Target, DUF3024 domain-containing protein: MATKANIKIRDFSDTDVWTVRQTLDERWGKDKTDIQLADVEVRLRSADRELSTCPALFWEYKDSNFVIFKIGRSTYKTQFYYKGRDQYGTEVPSFDNVLDCIVTVLQVHADLERDKAQQSE
Starting nanobody, numbered straight along the chain: QVQLQESGGGLVQAGGSLRLSCAASGIAFSNVSIAWYRQTPGKQRERIAIIRTTGKIEYVDSVKGRFTISRDDAKNTMYLQMNSLIPEDTAVYYCNLSMDFGNIRVKFWGRGTQVTVSS

The two are predicted to dock like this:
């Protein structure tokens, strides 16, 4: 569990990054996304007065920006943002492994793309 | 992919000036905040200058009046003009881009450039 400035959350492991890379390649094809290591500043609890800095994986696909970020040693959250403004998360508040995390956010995104395609018909 | 490349660091005598540049690729400067940080050994990185997405510019007190942050959107480049340098300005200087997405801020870092101010 990450705390304010006193406990360092470890970066993503090579295995975590590899898992995300492979899942994105399977979903959208090779060379369609670039995964970038980043940091996120986030309020981990609504009552916190200060933001926490968490390691993150960031990528873009078409009109969406995705983040997976660590809030603890093996605790992950994920969101994406459609057209830079519409936030979409998962119904799961956090994940204990990166594979479930990325698979779930990609399912939410696929549902959004399907819904928007039907509205445009 | 977002990439940041700093340049312009080096050795300068006290009272001198340097201009740091940071070229960005993979992202347009629209809708991002740009900032300069510095870090001395054993200390945390300190944000010293920022241009917010609104265009508001802020500096920490220790650099006000001596440092000027600016941006050239056509070149996708940010700058830090450093005048009246003092030995306490010796640090590694990092450029930073931040994207705000509602409840989170995603931050990208350059690799840093060393500035050394000799007396």
């Amino acid at each position: 569990m990450a705390t304010k400035a006193n406990i360092k959350i470890r970066d993503f492991s090579d295995t975590d990054v590899w898992t995300v890379r492979q899942t994105l390649d399977e979903r959208w094809g090779k060379d369609k996304t670039d995964i970038q290591l980043a940091d996120v500043e986030v309020r981990l609890r609504s009552a916190d007065r200060e933001l926490s800095t968490c390691p993150a994986l960031f990528w873009e696909y078409k009109d969406s920006n995705f983040v997976i970020f660590k809030i603890g040693r093996s605790t992950y959250k994920t969101q994406f943002y459609y057209k830079g403004r519409d936030q979409y998360g998962t119904e799961v508040p956090s994940f204990d492994n990166v594979l479930d995390c990325i698979v779930t956010v990609l399912q939410v995104h696929a549902d959004l793309e399907r819904d928007k395609a039907q509205q445009s018909e | 992919q977002v990439q940041l490349q700093e340049s312009g660091g080096g050795l300068v005598q006290a009272g001198g000036s340097l201009r740091l540049s940071c070229a960005a690729s993979g992202i347009a400067f629209s809708n991002v905040s740009i900032a300069w940080y510095r870090q001395t050994p054993g200390k945390q990185r300190e944000r010293i200058a920022i241009i917010r997405t609104t265009g508001k510019i802020e500096y920490v007190d220790s650099v006000k009046g001596r440092f000027t942050i600016s941006r050239d959107d056509a070149k996708n480049t940010m700058y830090l003009q450093m005048n009246s340098l003092i030995p306490e300005d010796t640090a590694v200087y990092y450029c930073n881009l931040s994207m705000d997405f509602g409840n989170i801020r995603v931050k990208f870092w350059g690799r840093g450039t060393q500035v050394t101010v000799s007396s």

The structures and the binding outcomes described here are all computed from models, and no experiment has yet tested them.

Q: G102 lies in the nanobody's CDR3 loop. What does the substitution G102P do?

A: The design ranks better in the prediction, and P102 joins the template. G102 has no steady contact with the target. P102 packs against the target's Y81 and R85, and its backbone hydrogen-bonds to Y81. Nearby, N103 exchanges its hydrogen bonds to Q79 and Y81 for one to Q87, while I104 gains V40 and F69 but loses V67. A likely reason is that proline offers a nonpolar surface that glycine lacks.

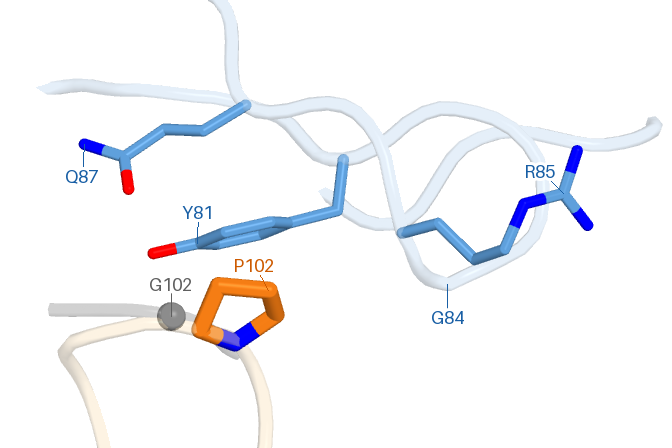
Close-up of G102P, with the old side chain gray, the new one orange and the target's Y81, G84, R85 and Q87 blue. Only one of the repeated predictions is pictured each time, with dashes for its possible hydrogen bonds; some don't hold up in repeat predictions, and the text doesn't count them.

Q: This round changes four CDR3 residues together: M99R, P102I, V106T and K107A. How does the set compare with the template?

A: It ranks far worse, so the template stays. In the template, M99 and V106 both pack on the target's F58, P102 covers Y81 and R85, and K107 pairs with E41 through a salt bridge and with D39 through a backbone hydrogen bond. With all four replaced, the model can't place the loop reliably, so no new contacts can be read. One possible factor is that arginine and threonine are poorer partners for F58 than the nonpolar side chains they replace, but the round can't separate the four.

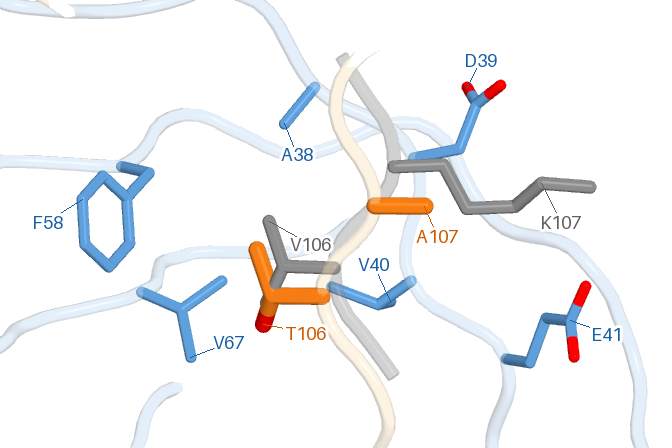
Close-up of V106T and K107A beside the target's A38, D39, V40, E41, F58 and V67.

Q: What happens with N103Y, R105Y, K107V and F108N, again all in CDR3?

A: Computed binding goes down by a large margin, and the template is kept. R105 and K107 both form salt bridges with the target's E41, N103 hydrogen-bonds to Q87, and F108 packs on Q36, A38 and F58. The changed loop has no trustworthy position in the model. Losing two positive charges facing E41 and a large aromatic ring at 108 may contribute, though no single substitution can be blamed.

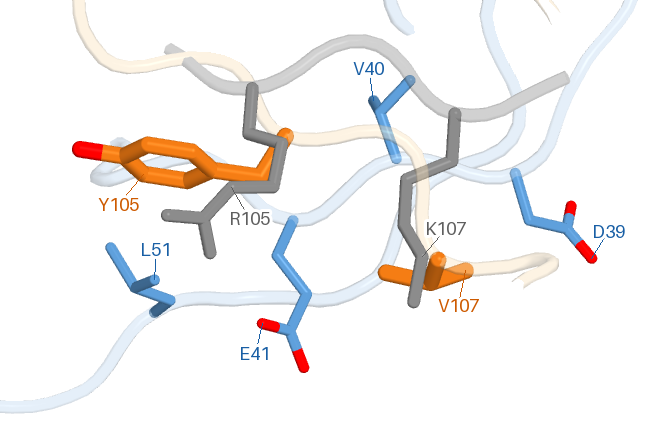
Close-up of R105Y and K107V beside the target's D39, V40, E41 and L51.

Q: Now F101N, P102L, I104Q and F108W are made together in the same loop. Where does the design land?

A: It scores far below the template, which carries on unchanged. F101 packs on the target's F58, N65, Y81 and G84, and I104 packs on V40, V42, F69 and Y81. The model again gives no dependable placement for the new side chains. Asparagine and glutamine put polar groups where the template has nonpolar ones, a plausible handicap, but the four effects remain tangled.

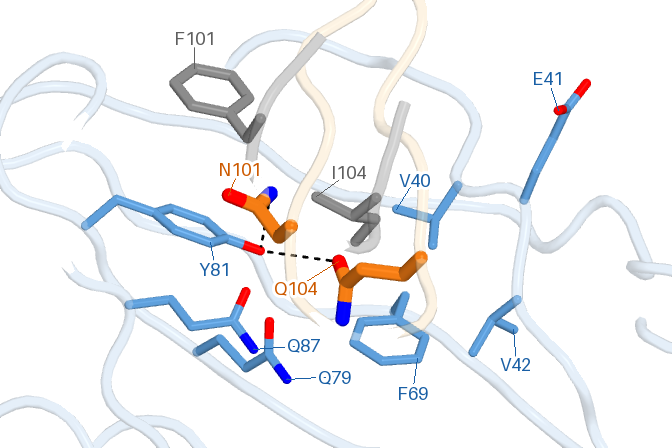
Close-up of I104Q and F101N beside the target's V40, E41, V42, F69, Q79, Y81 and Q87.

Q: Suppose only one aromatic residue is exchanged for another, F101W. Does the larger ring matter?

A: The prediction puts the two designs about level, so the template doesn't change. W101 keeps N65 and Y81, gives up F58 and G84, and picks up V67, Q79 and F80. P102 loses its backbone hydrogen bond to Y81 and its contact with R85 but reaches Q87. Gains and losses seem to balance, as might be expected when one large aromatic side chain replaces another.

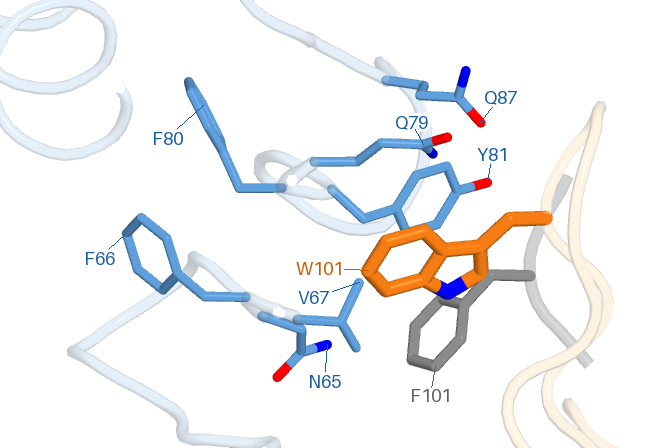
Close-up of F101W beside the target's N65, F66, V67, Q79, F80, Y81 and Q87.

Q: T54S, in CDR2, is paired with K107L, in CDR3. What does the pair do?

A: It comes out ahead in the prediction, and both substitutions enter the template. Residue 54 has no steady target contact before or after. At 107 the salt bridge with the target's E41 disappears, yet L107 keeps the backbone hydrogen bonding with D39 and packs on D39 and E41. The inference is that the lysine's charge is dispensable here. The pair was not split, so the credit stays shared.

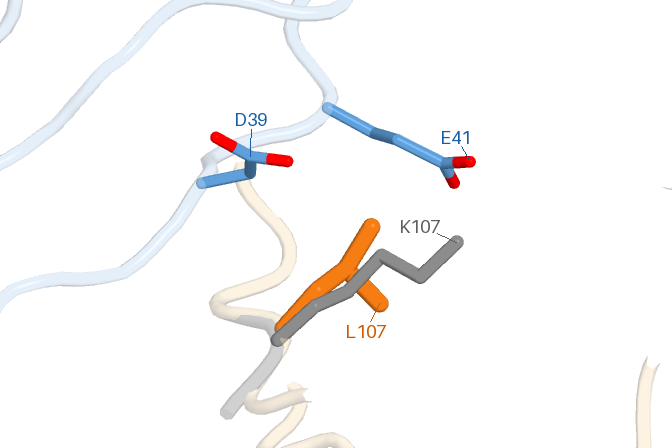
Close-up of K107L beside the target's D39 and E41.

Q: F101W returns, this time with P102V. Is the combination any different?

A: It ranks about the same as the template, which is retained. The nanobody's pose shifts. W101 spreads over N65, F66, V67, Q79, F80, Y81 and Q87, while V102 leaves Y81 and R85 and meets Q87 through both packing and a backbone hydrogen bond. M99 loses F58, and N103 loses its hydrogen bond to Q87. New contacts appear to offset lost ones, so the tryptophan is again tolerated.

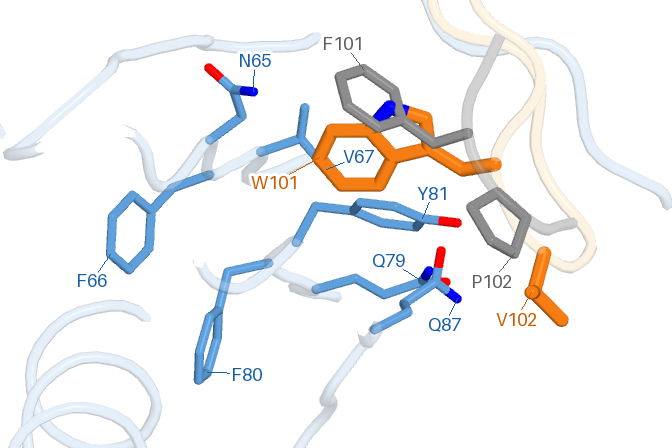
Close-up of F101W and P102V beside the target's N65, F66, V67, Q79, F80, Y81 and Q87.

Q: How does the template respond to F101Y, I104V, V106D and F108L in one round?

A: Computed binding drops far below the template's, and none of the four is carried forward. The replaced side chains include three that pack on the target's F58: F101, V106 and F108. I104 covers V40, V42, F69 and Y81. No confident arrangement emerges for the new loop. Aspartate brings a charge to a spot where valine meets an aromatic ring, which may hurt, but the round doesn't isolate it.

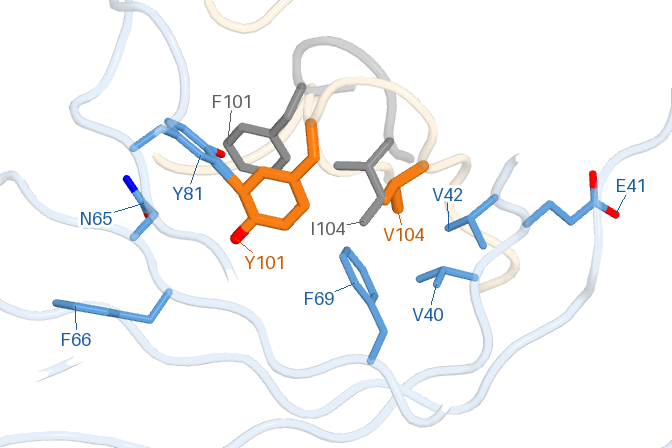
Close-up of I104V and F101Y beside the target's V40, E41, V42, N65, F66, F69 and Y81.

Q: What if two CDR3 side chains are trimmed, with I104V and L107T?

A: The design ranks worse, and the template holds. V104 still packs on the target's V42 and Y81 but loses V40 and F69. T107 keeps the backbone hydrogen bonding with D39 but no longer packs on D39 or E41. Smaller side chains probably cover less of the surface, though the share owed to each is unknown.

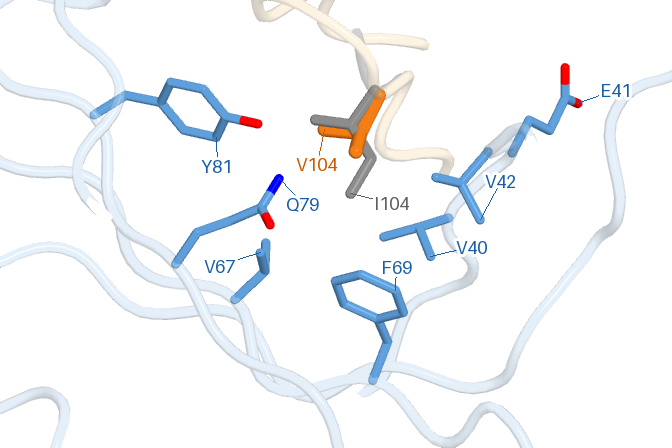
Close-up of I104V beside the target's V40, E41, V42, V67, F69, Q79 and Y81.

Q: F101S is tested alone. Can a small polar residue stand in for the phenylalanine?

A: Not according to the prediction: the design scores far below the template, which is kept. F101 touches F58, N65, Y81 and G84, while S101 retains only Y81. Its neighbor P102 also lets go of Y81 and R85 and packs on Q87 instead. Serine is probably too small and too polar to replace the lost packing, and here nothing else has been changed.

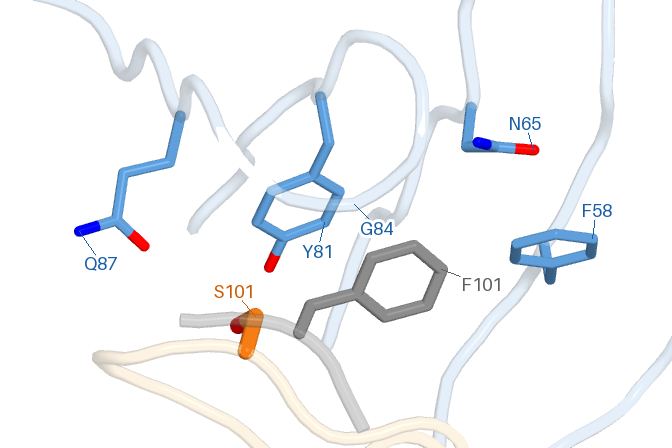
Close-up of F101S beside the target's F58, N65, Y81, G84 and Q87.

Q: And F101I, P102S, N103H and L107Q together?

A: This set falls far behind in the prediction, leaving the template as it was. I101 keeps only Y81, S102 swaps Y81 and R85 for Q87, and H103 loses the hydrogen bond to Q87, making only slight contact with E41 and V42. Q107 keeps D39's backbone hydrogen bonding and the packing on E41. V106 loses F58. The thinner packing around 101 and 102 fits the result, without showing which substitution matters most.

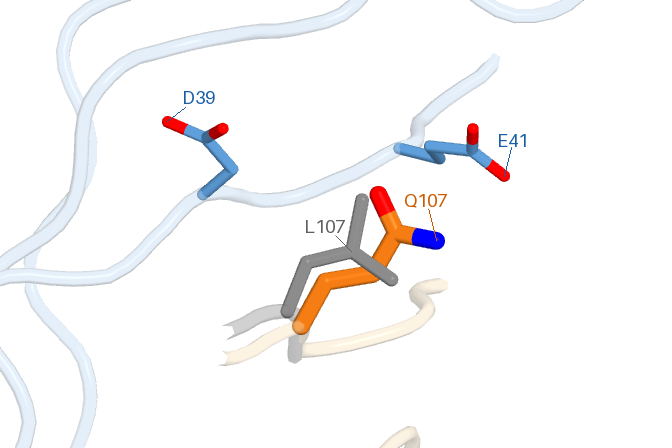
Close-up of L107Q beside the target's D39 and E41.

Q: This round combines S30T in CDR1 with D100P, I104L and R105S in CDR3. What is the effect?

A: The design scores above the template and replaces it, with all four substitutions carried forward. Residues 30 and 100 have no steady target contact in either version. L104 packs on the same V40, V42, F69 and Y81 as I104 did. S105 gives up the salt bridge with E41 but keeps the backbone hydrogen bonding there. N103 now hydrogen-bonds to Q79 and Y81 and packs on Q87, while P102 loses its backbone hydrogen bond. The salt bridge again seems expendable, but the source of the gain can't be assigned.

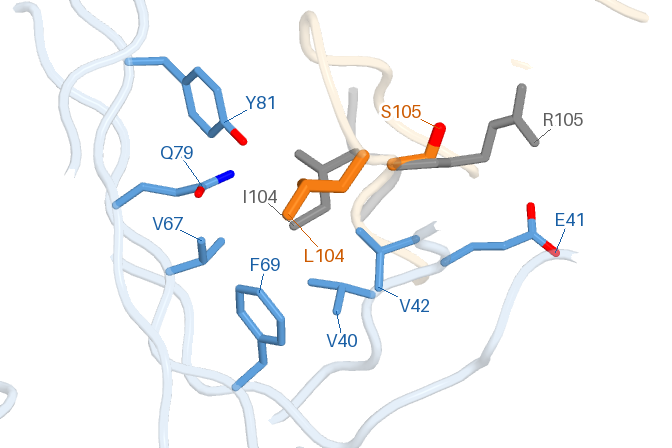
Close-up of I104L and R105S beside the target's V40, E41, V42, V67, F69, Q79 and Y81.

Q: Would bulkier side chains help, as in F101Y, P102F, N103Y and L104M?

A: The set ranks worse, so the template remains. Y101 loses F58 and G84. F102 moves its packing from Y81 and R85 to Q87, though it gains a backbone hydrogen bond to Y81. Y103 packs on V42 and Q79 in place of N103's hydrogen bonds, and M104 adds V67 and Q79 to its earlier contacts. Added bulk evidently doesn't guarantee a gain, and the contacts don't single out a cause.

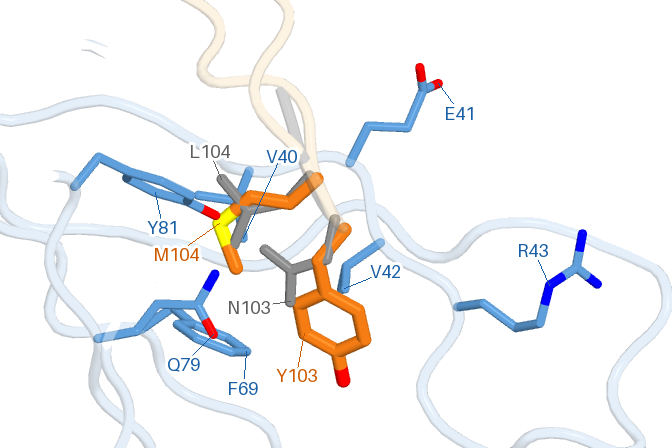
Close-up of L104M and N103Y beside the target's V40, E41, V42, R43, F69, Q79 and Y81.

Q: K56T changes a CDR2 residue. Does it register?

A: Predicted binding is essentially unchanged, and the template keeps K56. Neither lysine nor threonine makes a steady contact with the target, which probably explains the flat result.

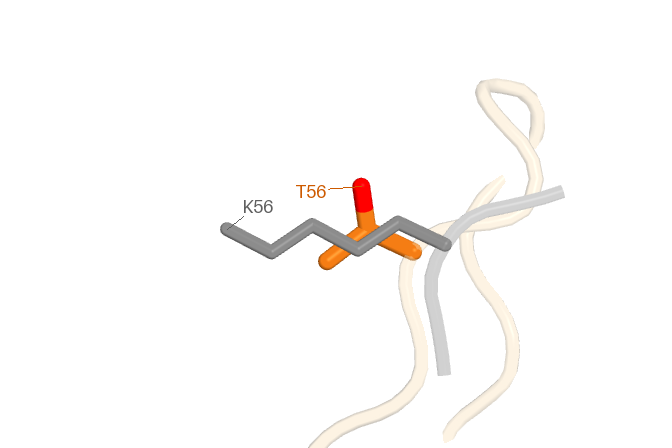
Close-up of K56T, with no target residue close enough to be drawn.

Q: What follows from S33H in CDR1 together with S98G, F101L and N103G in CDR3?

A: The design comes out about even with the template, which is not replaced. Residues 33 and 98 lack steady contacts throughout. L101 holds Y81 and G84 but loses F58 and N65. G103 drops the hydrogen bonds to Q79 and Y81, leaving a faint touch on V42, while P102 regains its backbone hydrogen bond to Y81. Leucine is still bulky and nonpolar, which may soften the change at 101, but other substitutions could be compensating.

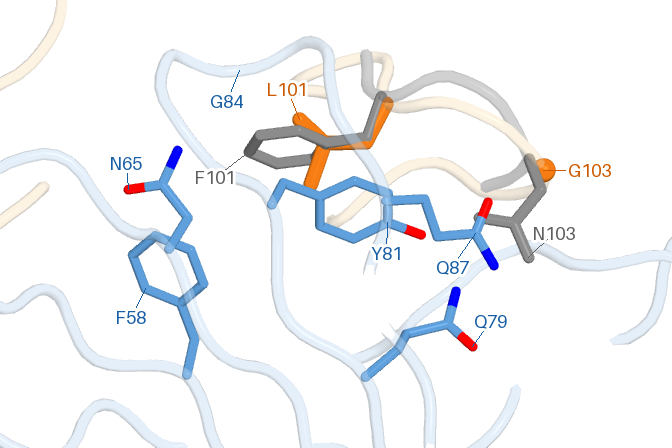
Close-up of F101L and N103G beside the target's F58, N65, Q79, Y81, G84 and Q87.

Q: Finally, L107F is made alone. Does an aromatic ring suit this position?

A: The design ranks worse, and the template stands. F107 keeps every listed contact of L107: the backbone hydrogen bonding with D39 and the packing on D39 and E41. The contacts therefore don't explain the drop. A poorer fit for the larger ring is possible, but unproven.

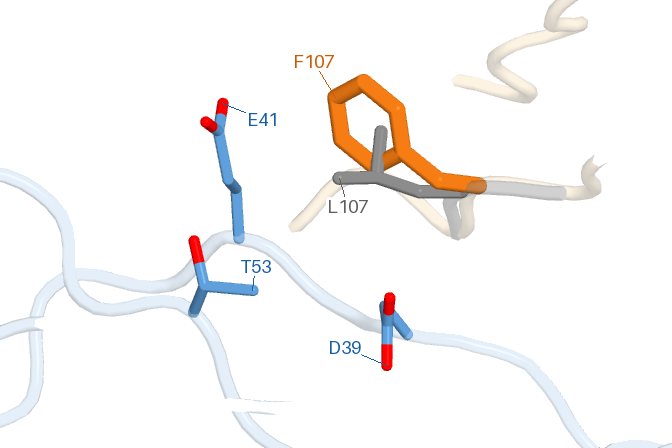
Close-up of L107F beside the target's D39, E41 and T53.

Q: Which design is best overall?

A: It is the template from the S30T, D100P, I104L and R105S round, which also carries G102P, T54S and K107L. It ranks far better than the starting nanobody in the prediction.

Best design: QVQLQESGGGLVQAGGSLRLSCAASGIAFTNVSIAWYRQTPGKQRERIAIIRTSGKIEYVDSVKGRFTISRDDAKNTMYLQMNSLIPEDTAVYYCNLSMPFPNLSVLFWGRGTQVTVSS

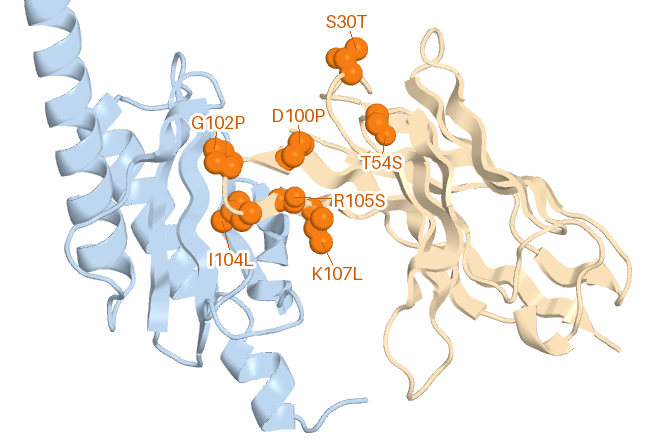
The whole final complex, with the target pale blue, the nanobody pale orange and the side chains that differ from the start shown as orange spheres.

Q: What does this target want from a binder?

A: The predictions favor a CDR3 that lays nonpolar side chains over the target's F58, Y81, V40, V42 and F69, with backbone hydrogen bonds along D39 and E41. Position 101 favors a large aromatic: phenylalanine and tryptophan score alike, leucine is tolerated in one mixed set, and serine alone is badly disfavored. Proline at 102 is the clearest single gain. Position 104 suits leucine or isoleucine; valine and methionine appear only in sets that rank lower. At 107, leucine is favored over phenylalanine, and threonine and glutamine also sit in losing sets.

Salt bridges to E41 look optional, since both rounds that rank better after the first remove one. The hydrogen bonds of N103 may be optional too, as a set containing glycine there holds level. M99, V106 and F108 all meet F58, and every set that alters them does far worse, so keeping them is prudent, though none was tested alone. Avoid small or polar replacements at 101, and expect little from changes such as K56T that never touch the target.